The starting design was a nanobody (VHH) modelled against a helical face of a nucleotidyltransferase from a Chloroflexota bacterium. All structures and effects on binding described here were computed by a prediction model, and none was measured at the bench.

Target sequence: MTLARLRSRRDDILRIVTANGASNVRVFGSVARAGAGPESDVDLLVDLPSDCRGFDFFGVLDEMRENLRSILACEVDVLSIRGVTAEAQEVADRIRREAIPL

Starting design: QVQLVESGGGLVQAGDSLRLACAASGITFNIKFMGWFRQAPGKEREYIARIRTRDDGTYYADSVKGRYTISRDNAKNTAYLQMNSLKPEDTANYYCAALVKPPGGRPGRFESYWGQGTQVTVSS

Modelled complex:
């Protein structure tokens, strides 16, 4: 999956993301760095509302990932910075720096 | 309606193992995750492990990775937490949780169910 191909599906991606209550969709990883090939995974960063917390947080991310895998026909990972800051602060900072708007 | 009952807690020595169980009953066919949280006195509740019911995929907090193993018996709707190499800092009330997708539920809408907790005390 390349960035240009991913952006051609922007409206479909936003429909799924907003239906799950998420916003601010950004791309990171190999697709964002322009190092992506045809088999590259898609890594997305989203914001979730502050009332989406605890166990619900993981369910929402998993549901978006499964729905996006279905429409994009590739491996998709969906993260939120709020969910990773406790144990992976260095990783979260790197993702925040490299992420670009979809 | 999901009810969760934890068992297997107790008093052990540092270096010991314990196995916690969480039995789910009620309308369980839409459980998407089962997991474990813990709360030590004076601290906030900490997520420690979860298992996805679709494919038994597991996830662990760094504080317990390598020492704890979550598993599930699909036929019994029971999740287990095997805790090895226990340390005094693992002393906490351990809570089982289940995340349920209601039938016909909208995207992003879930119901969370929690057990009453089981105490684990690790003495030095």
């Amino acid at each position: 999956m390349t960035l240009a191909r991913l952006r051609s599906r922007r409206d479909d991606i936003l429909r799924i993301v907003t239906a799950n209550g998420a916003s601010n969709v950004r791309v990171f990883g190999s697709v964002a760095r322009a190092g992506a090939g045809p088999e590259s995974d898609v890594d997305l960063l989203v914001d979730l509302p502050s009332d989406c917390r605890g166990f619900d947080f993981f369910g929402v991310l998993d549901e978006m990932r499964e729905n996006l895998r279905s429409i994009l026909a590739c491996e998709v990972d969906v993260l939120s910075i709020r969910g990773v800051t406790a144990e992976a602060q260095e990783v979260a900072d790197r993702i925040r720096r490299e992420a670009i708007p979809l | 309606q999901v009810q969760l009952v934890e068992s297997g807690g107790g008093l052990v020595q540092a270096g010991d193992s314990l196995r916690l169980a969480c039995a789910a009953s009620g309308i369980t066919f839409n459980i998407k995750f089962m997991g474990w949280f813990r709360q030590a006195p004076g601290k906030e509740r900490e997520y420690i492990a979860r298992i996805r019911t679709r494919d038994d995929g597991t996830y662990y907090a760094d504080s317990v990775k390598g020492r704890y193993t979550i598993s599930r018996d699909n036929a019994k709707n029971t999740a287990y937490l095997q805790m090895n190499s226990l340390k005094p800092e693992d002393t906490a009330n351990y809570y089982c949780a289940a995340l349920v997708k209601p039938p016909g539920g909208r995207p992003g809408r879930f119901e969370s169910y929690w057990g009453q907790g089981t105490q684990v005390t690790v003495s030095s």

Residues are numbered sequentially along each chain, not by an antibody scheme. The binder's Phe33, Phe37, Arg50, Ala97 and Leu99 surrounded target Phe55, while its Tyr47 and Arg50 lay against target Phe58. Basic binder residues formed salt bridges along an acidic stretch of the target: Arg52 to Asp62, Arg54 to Asp62 and Glu66, and Lys101 to Glu63.

In the binder's CDR3 loop, Phe110 covered target Gly59, Val60 and Glu63, and Pro107 rested against target Ala19 and Asn20. The Gly108 backbone hydrogen-bonded to target Asn20 and Glu63, and Ser112 to target Asp56.

## F33E and R52E

Together, F33E and R52E were predicted to be very harmful, and the starting design remained the parent. Binder Phe33 had contacted target Phe55 and Asp62, and Arg52 had paired with that same aspartate. The variant could not be placed reliably on the target. Glutamates beside an acidic residue probably brought repulsion in place of attraction, though neither substitution could be blamed alone.

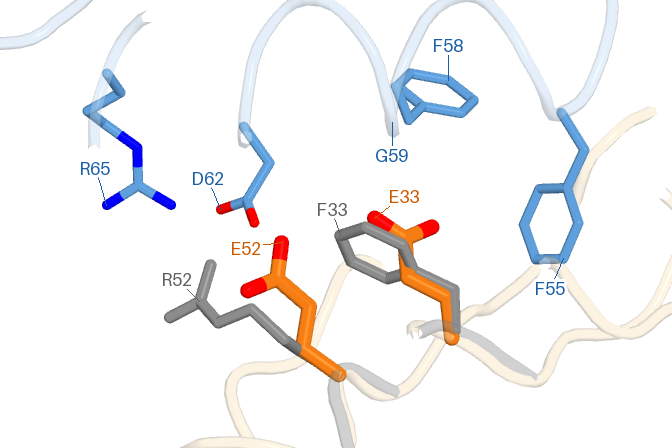
F33E and R52E laid onto the parent's pose, with old side chains in gray, new ones in orange, and target Phe55, Phe58, Asp62 and Arg65 in blue. These views use one predicted model apiece and draw its polar contacts as dashes; the text goes by what most predictions agree on, which may be fewer bonds.

## F29D and G57K

With F29D and G57K the modelled interface improved, and this variant became the parent. Neither binder position touched the target consistently before or after, so the contacts did not explain the gain or show which substitution mattered.

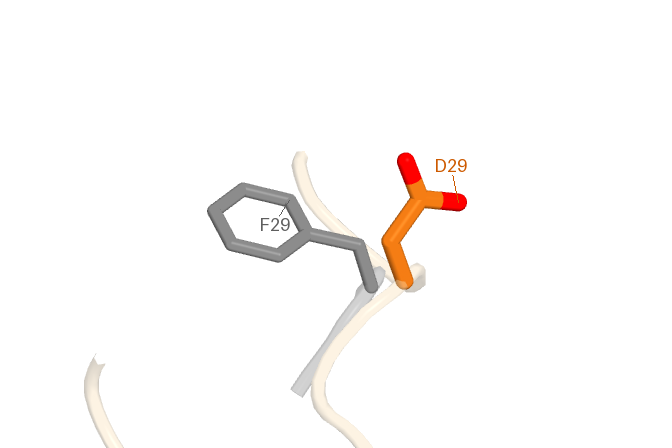
F29D, with no target residue near enough to be drawn.

## S112A

S112A was predicted to be harmless but offered no advantage, so the parent was kept. The serine's hydrogen bond to target Asp56 gave way to a glancing contact from alanine, suggesting that this bond had contributed little.

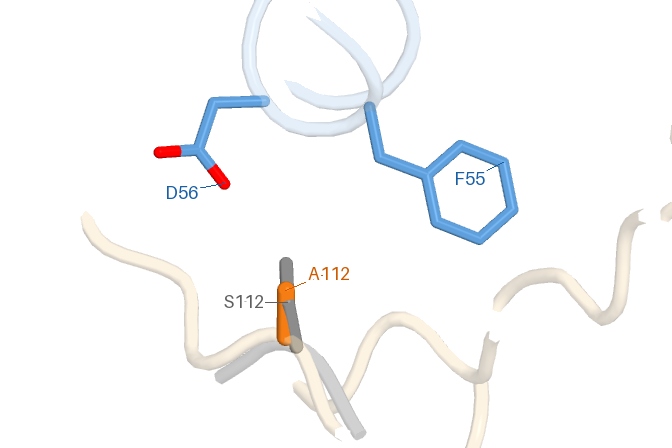
S112A beside target Phe55 and Asp56.

## R50V and P107Y

The variant carrying R50V and P107Y was about level with the parent by the score and was not adopted. Binder Val50 met target Phe55 and Phe58, as arginine had. Tyr107 kept proline's contact with target Ala19 and also reached Asn20 and Asn67. The binder's Phe33 gained target Phe58 and Gly59, and its Tyr59 also met Phe58, yet the broader contact brought no net benefit.

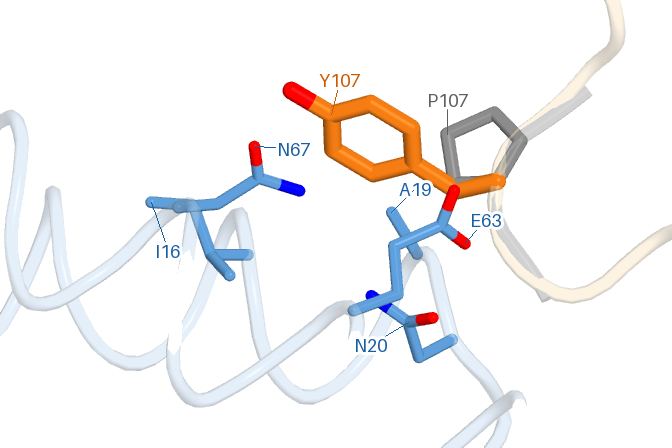
P107Y near target Ala19, Asn20 and Asn67.

## A98I and L99N

When A98I was combined with L99N, the modelled interface deteriorated, and both were dropped. Binder residue 98 still only grazed target Phe55, and residue 99 still lay against it. The binder's Lys32 and Phe33 gained contacts, but its Gly108 lost the backbone hydrogen bond to target Glu63. A polar amide may suit the aromatic ring less well than leucine, or the bulkier isoleucine may have shifted the loop.

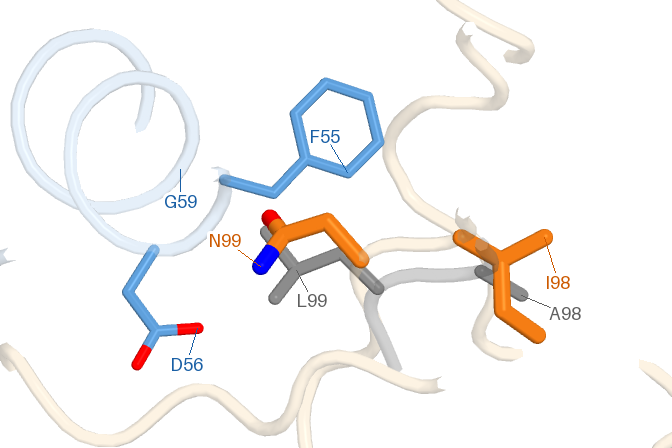
A98I and L99N with target Phe55, Asp56 and Gly59.

## F110S

F110S was far inferior to the parent by the score. Binder Phe110 had spread across target Gly59, Val60 and Glu63, and with serine there the prediction found no dependable binding arrangement. Glycine leaves a shallow patch on a helix that a flat ring can cover, and serine was probably too small and polar to do the same.

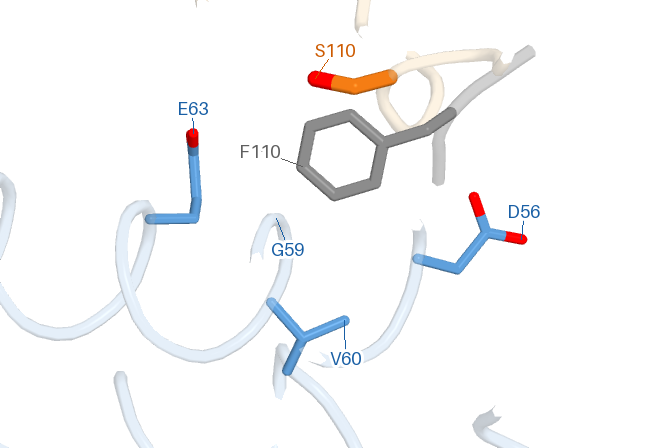
F110S facing target Gly59, Val60 and Glu63.

## P107M and F110D

Pairing P107M with F110D was predicted to be severely harmful. In the parent, Pro107 touched target Ala19 and Phe110 covered the patch around target Gly59, but the variant had no trustworthy placement. Loss of the ring was the likelier cause given F110S, and aspartate would also put negative charge near target Asp56 and Glu63. The methionine's share was unknown.

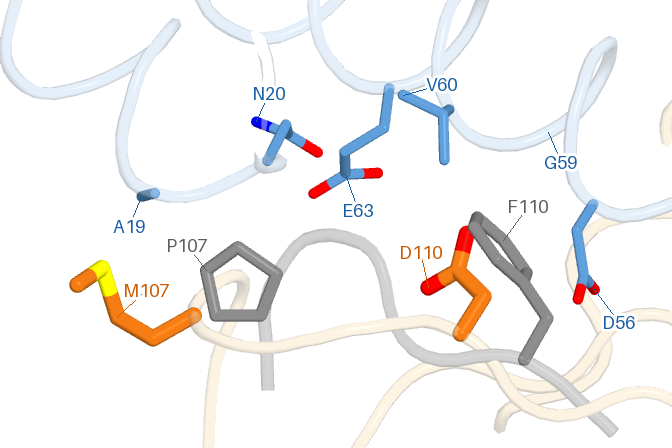
P107M and F110D with target Ala19, Asp56, Gly59, Val60 and Glu63.

## R52L

R52L was inferior by the score and was set aside. Binder Arg52 had formed a salt bridge with target Asp62, whereas leucine only brushed target Asp62 and Arg65. The binder's Phe33 and Arg54 also lost their contacts with that aspartate. New interactions, including a hydrogen bond from binder Tyr59 to target Arg65, apparently did not make up for the lost charge pairing.

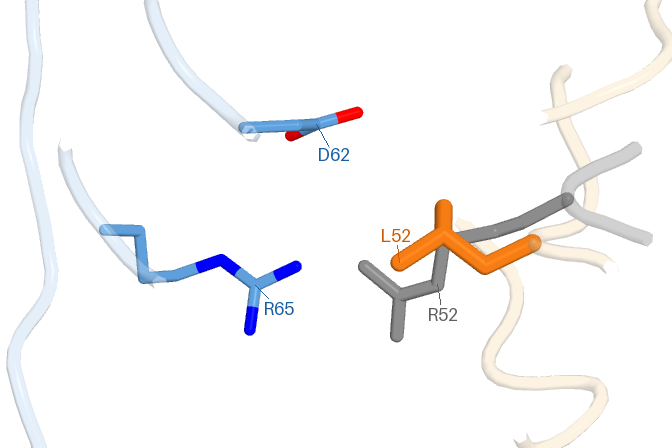
R52L next to target Asp62 and Arg65.

## K101R and P107R

The substitutions K101R and P107R were jointly predicted to be harmful. Each binder position kept its partner, with Arg101 bridging to target Glu63 and Arg107 touching target Ala19. Binder Lys32 gained contacts, including a salt bridge to target Glu63, but Gly108 lost its hydrogen bond to that glutamate and Arg54 its bridge to target Asp62. The larger side chains may have disturbed the surrounding polar network.

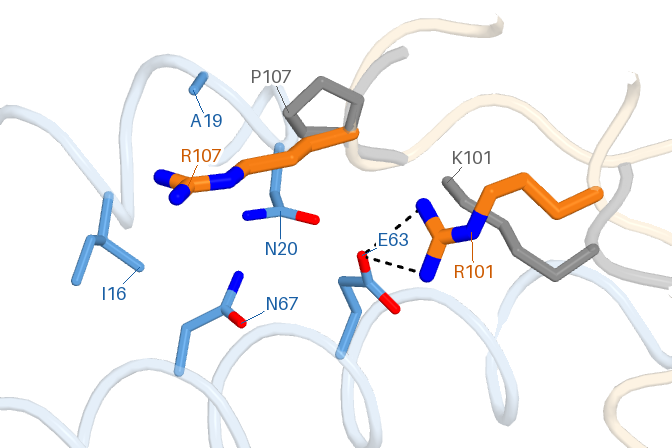
K101R and P107R near target Ala19, Asn20 and Glu63.

## G35E

With G35E the modelled interface deteriorated sharply. Binder Gly35 had been just within reach of target Phe55, and the variant could not be positioned with any certainty. Having no side chain here probably left room for the target's ring, while glutamate would add both bulk and charge to a largely nonpolar pocket.

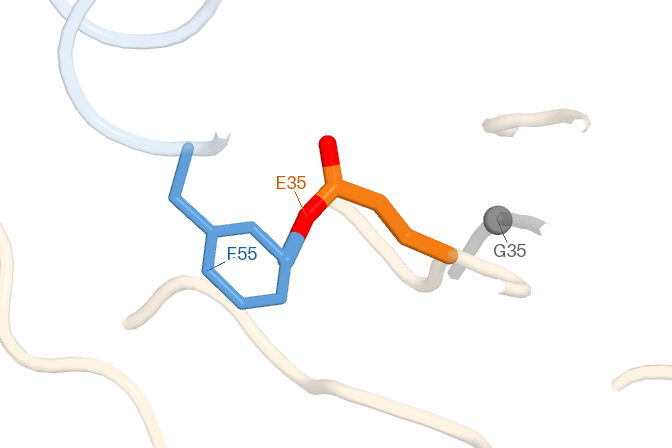
G35E beside target Phe55.

## G108K and F110S

The variant with G108K and F110S was far inferior by the score. The parent's Gly108 had hydrogen-bonded through its backbone to target Asn20 and Glu63, close to where Phe110 lay on the helix. No reliable complex emerged after the substitutions. F110S had done as much on its own, so the result said little about lysine at 108.

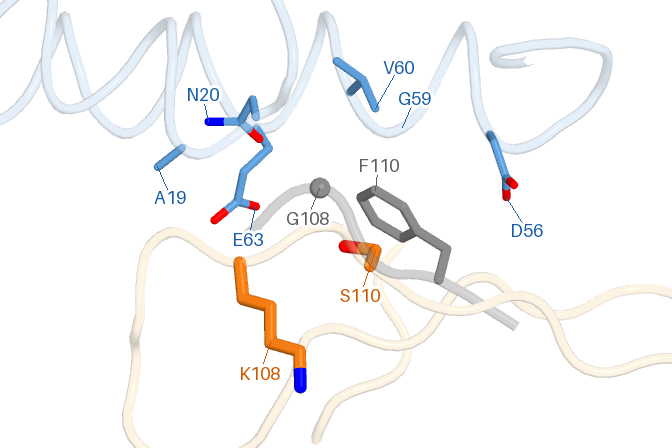
G108K and F110S with target Asn20, Gly59, Val60 and Glu63.

## L99M

L99M was predicted to be harmful, and leucine was retained. Methionine kept the contact with target Phe55 and extended to target Gly59, but binder Arg54 lost its salt bridge to target Asp62 and its packing against Glu66. The longer side chain may have changed how the binder sat, which would mean that shape mattered here as well as hydrophobicity.

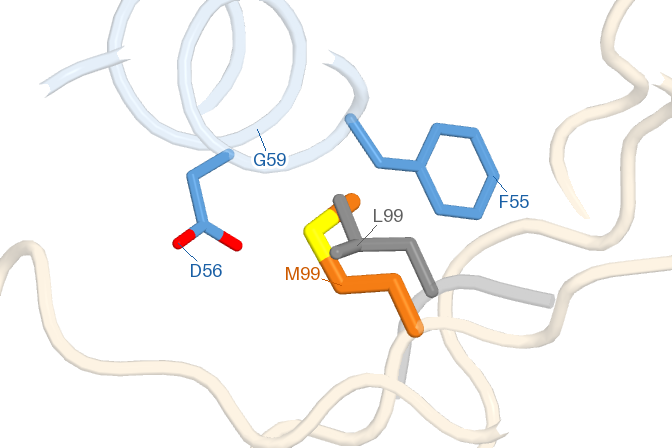
L99M near target Phe55, Asp56 and Gly59.

## S112N

S112N was predicted to be helpful and was carried into the next parent. Asparagine hydrogen-bonded to target Asp56, just as serine had. Its longer amide may have reached the carboxylate with better geometry, which would fit serine having done no better than alanine, but the contacts themselves showed no difference.

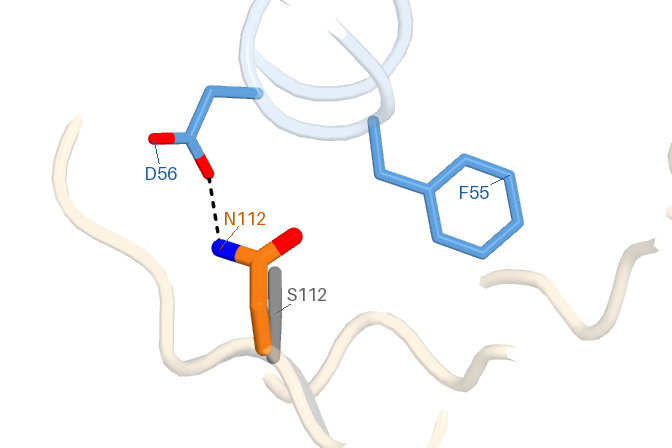
S112N beside target Phe55 and Asp56.

## F33P

After F33P the modelled interface deteriorated, so the parent stood. Proline still touched target Phe55 but lacked phenylalanine's contact with target Asp62. Binder Arg52 moved its salt bridge from target Asp62 to Glu66, while binder Arg50 took up Asp62. Proline probably covered less of the helix, and its constrained backbone may have added to the cost.

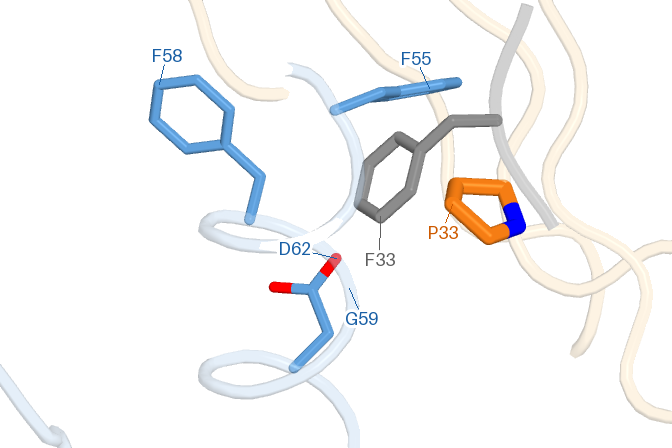
F33P with target Phe55, Phe58, Gly59 and Asp62.

## K32Y and N112A

The combination of K32Y and N112A was superior by the score and became the parent. Binder Lys32 had made no lasting contact, whereas tyrosine lay against target Asp62 and hydrogen-bonded to it. Ala112 gave up the hydrogen bond to target Asp56. Binder Phe33 also spread onto target Phe58 and Gly59, and Arg52 added a salt bridge to target Glu66. Only Tyr32 distinguished this design from the earlier, neutral S112A variant, which pointed to the tyrosine as the source of the gain.

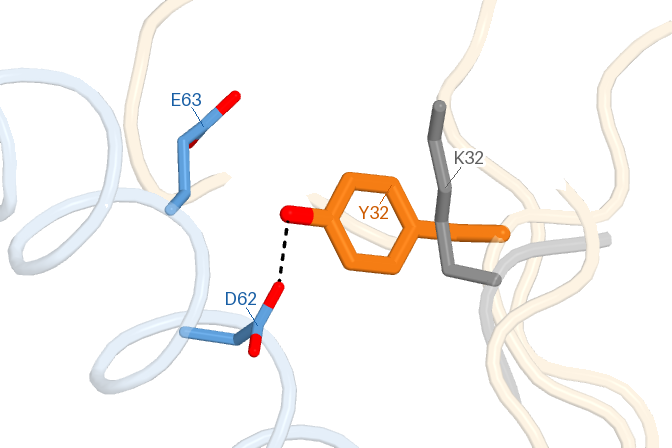
K32Y next to target Asp62 and Glu63.

## R50Y and L99V

R50Y together with L99V was predicted to be very harmful. Binder Tyr50 still met target Phe55 and Phe58, Val99 still met target Phe55 and Asp56, and Phe110 newly reached that aspartate. These contacts did not account for so large a decline, and the effects of the substitutions could not be separated.

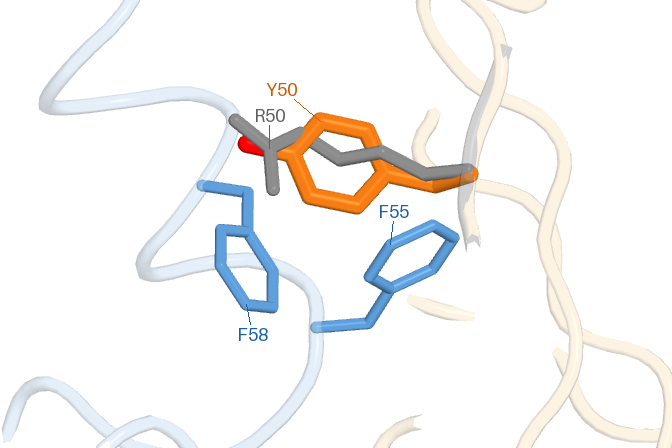
R50Y by target Phe55 and Phe58, with the parent laid onto the variant's pose.

## R50L and P107S

With R50L and P107S the design was inferior to its parent by the score, and neither was kept. Binder Leu50 preserved the contacts with target Phe55 and Phe58 and removed a positive charge near target Arg65. Ser107 touched target Asn20 as well as Ala19. Binder Tyr32 gained a hydrogen bond to the backbone of target Glu63, while Leu99 lost touch with target Asp56. These mixed changes offered no clear cause.

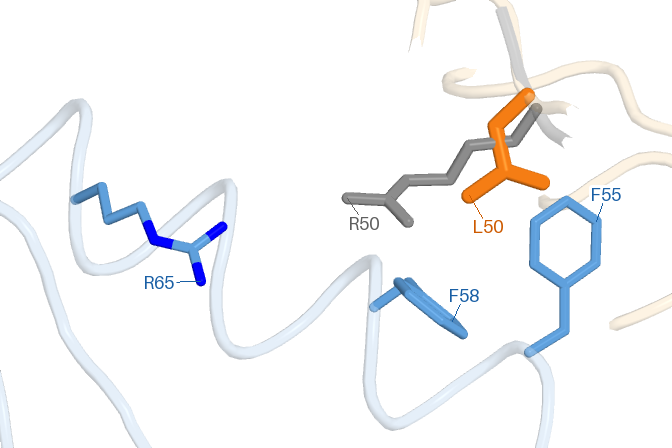
R50L near target Phe55, Phe58 and Arg65.

## The final design

The best design was the one produced by K32Y and N112A. It differed from the start by F29D, K32Y, G57K and S112A, was far superior to it by the score, and had a confidently predicted interface.

Final sequence: QVQLVESGGGLVQAGDSLRLACAASGITDNIYFMGWFRQAPGKEREYIARIRTRDDKTYYADSVKGRYTISRDNAKNTAYLQMNSLKPEDTANYYCAALVKPPGGRPGRFEAYWGQGTQVTVSS

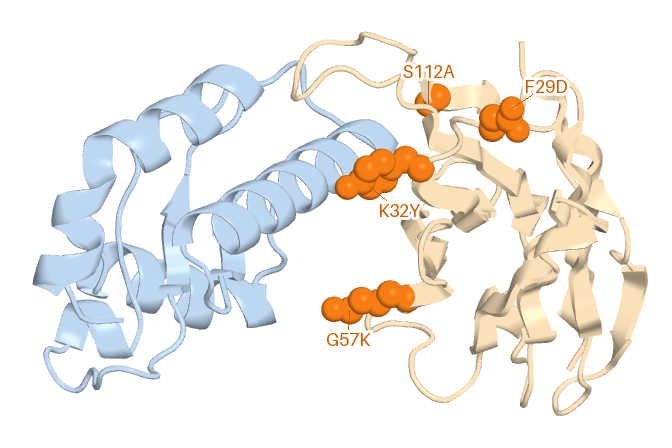
The whole final complex, with the target in pale blue, the binder in pale orange, and side chains that differ from the start as orange spheres.

## What the target wants from a binder

The predictions favored close, largely nonpolar packing around target Phe55, Phe58, Gly59 and Val60. On the binder this meant aromatic rings at 33 and 110, leucine at 99 and glycine at 35, supported by Phe37, Tyr47 and Ala97. Arg50 also served as a packing residue, and no variant that replaced it came out ahead, although each carried a second substitution.

Along target Asp62, Glu63 and Glu66, the predictions favored positive charges and hydrogen-bond donors. The evidence was clearest for the binder's Arg52 and Tyr32, with Arg54, Lys101 and the Gly108 backbone completing the modelled network. Binder position 112 tolerated alanine, though asparagine did better than serine and was never tried alongside Tyr32. The binder's Asp29 and Lys57 were favored as a pair, for no evident structural reason.

The predictions argued against small polar or acidic residues at binder position 110, glutamate at 35 or at 33 and 52 together, proline at 33, and leucine in place of Arg52. Even methionine for Leu99 was disfavored. Added contacts alone were a poor guide, since several inferior variants gained packing while losing a salt bridge or hydrogen bond to the target's acidic stretch.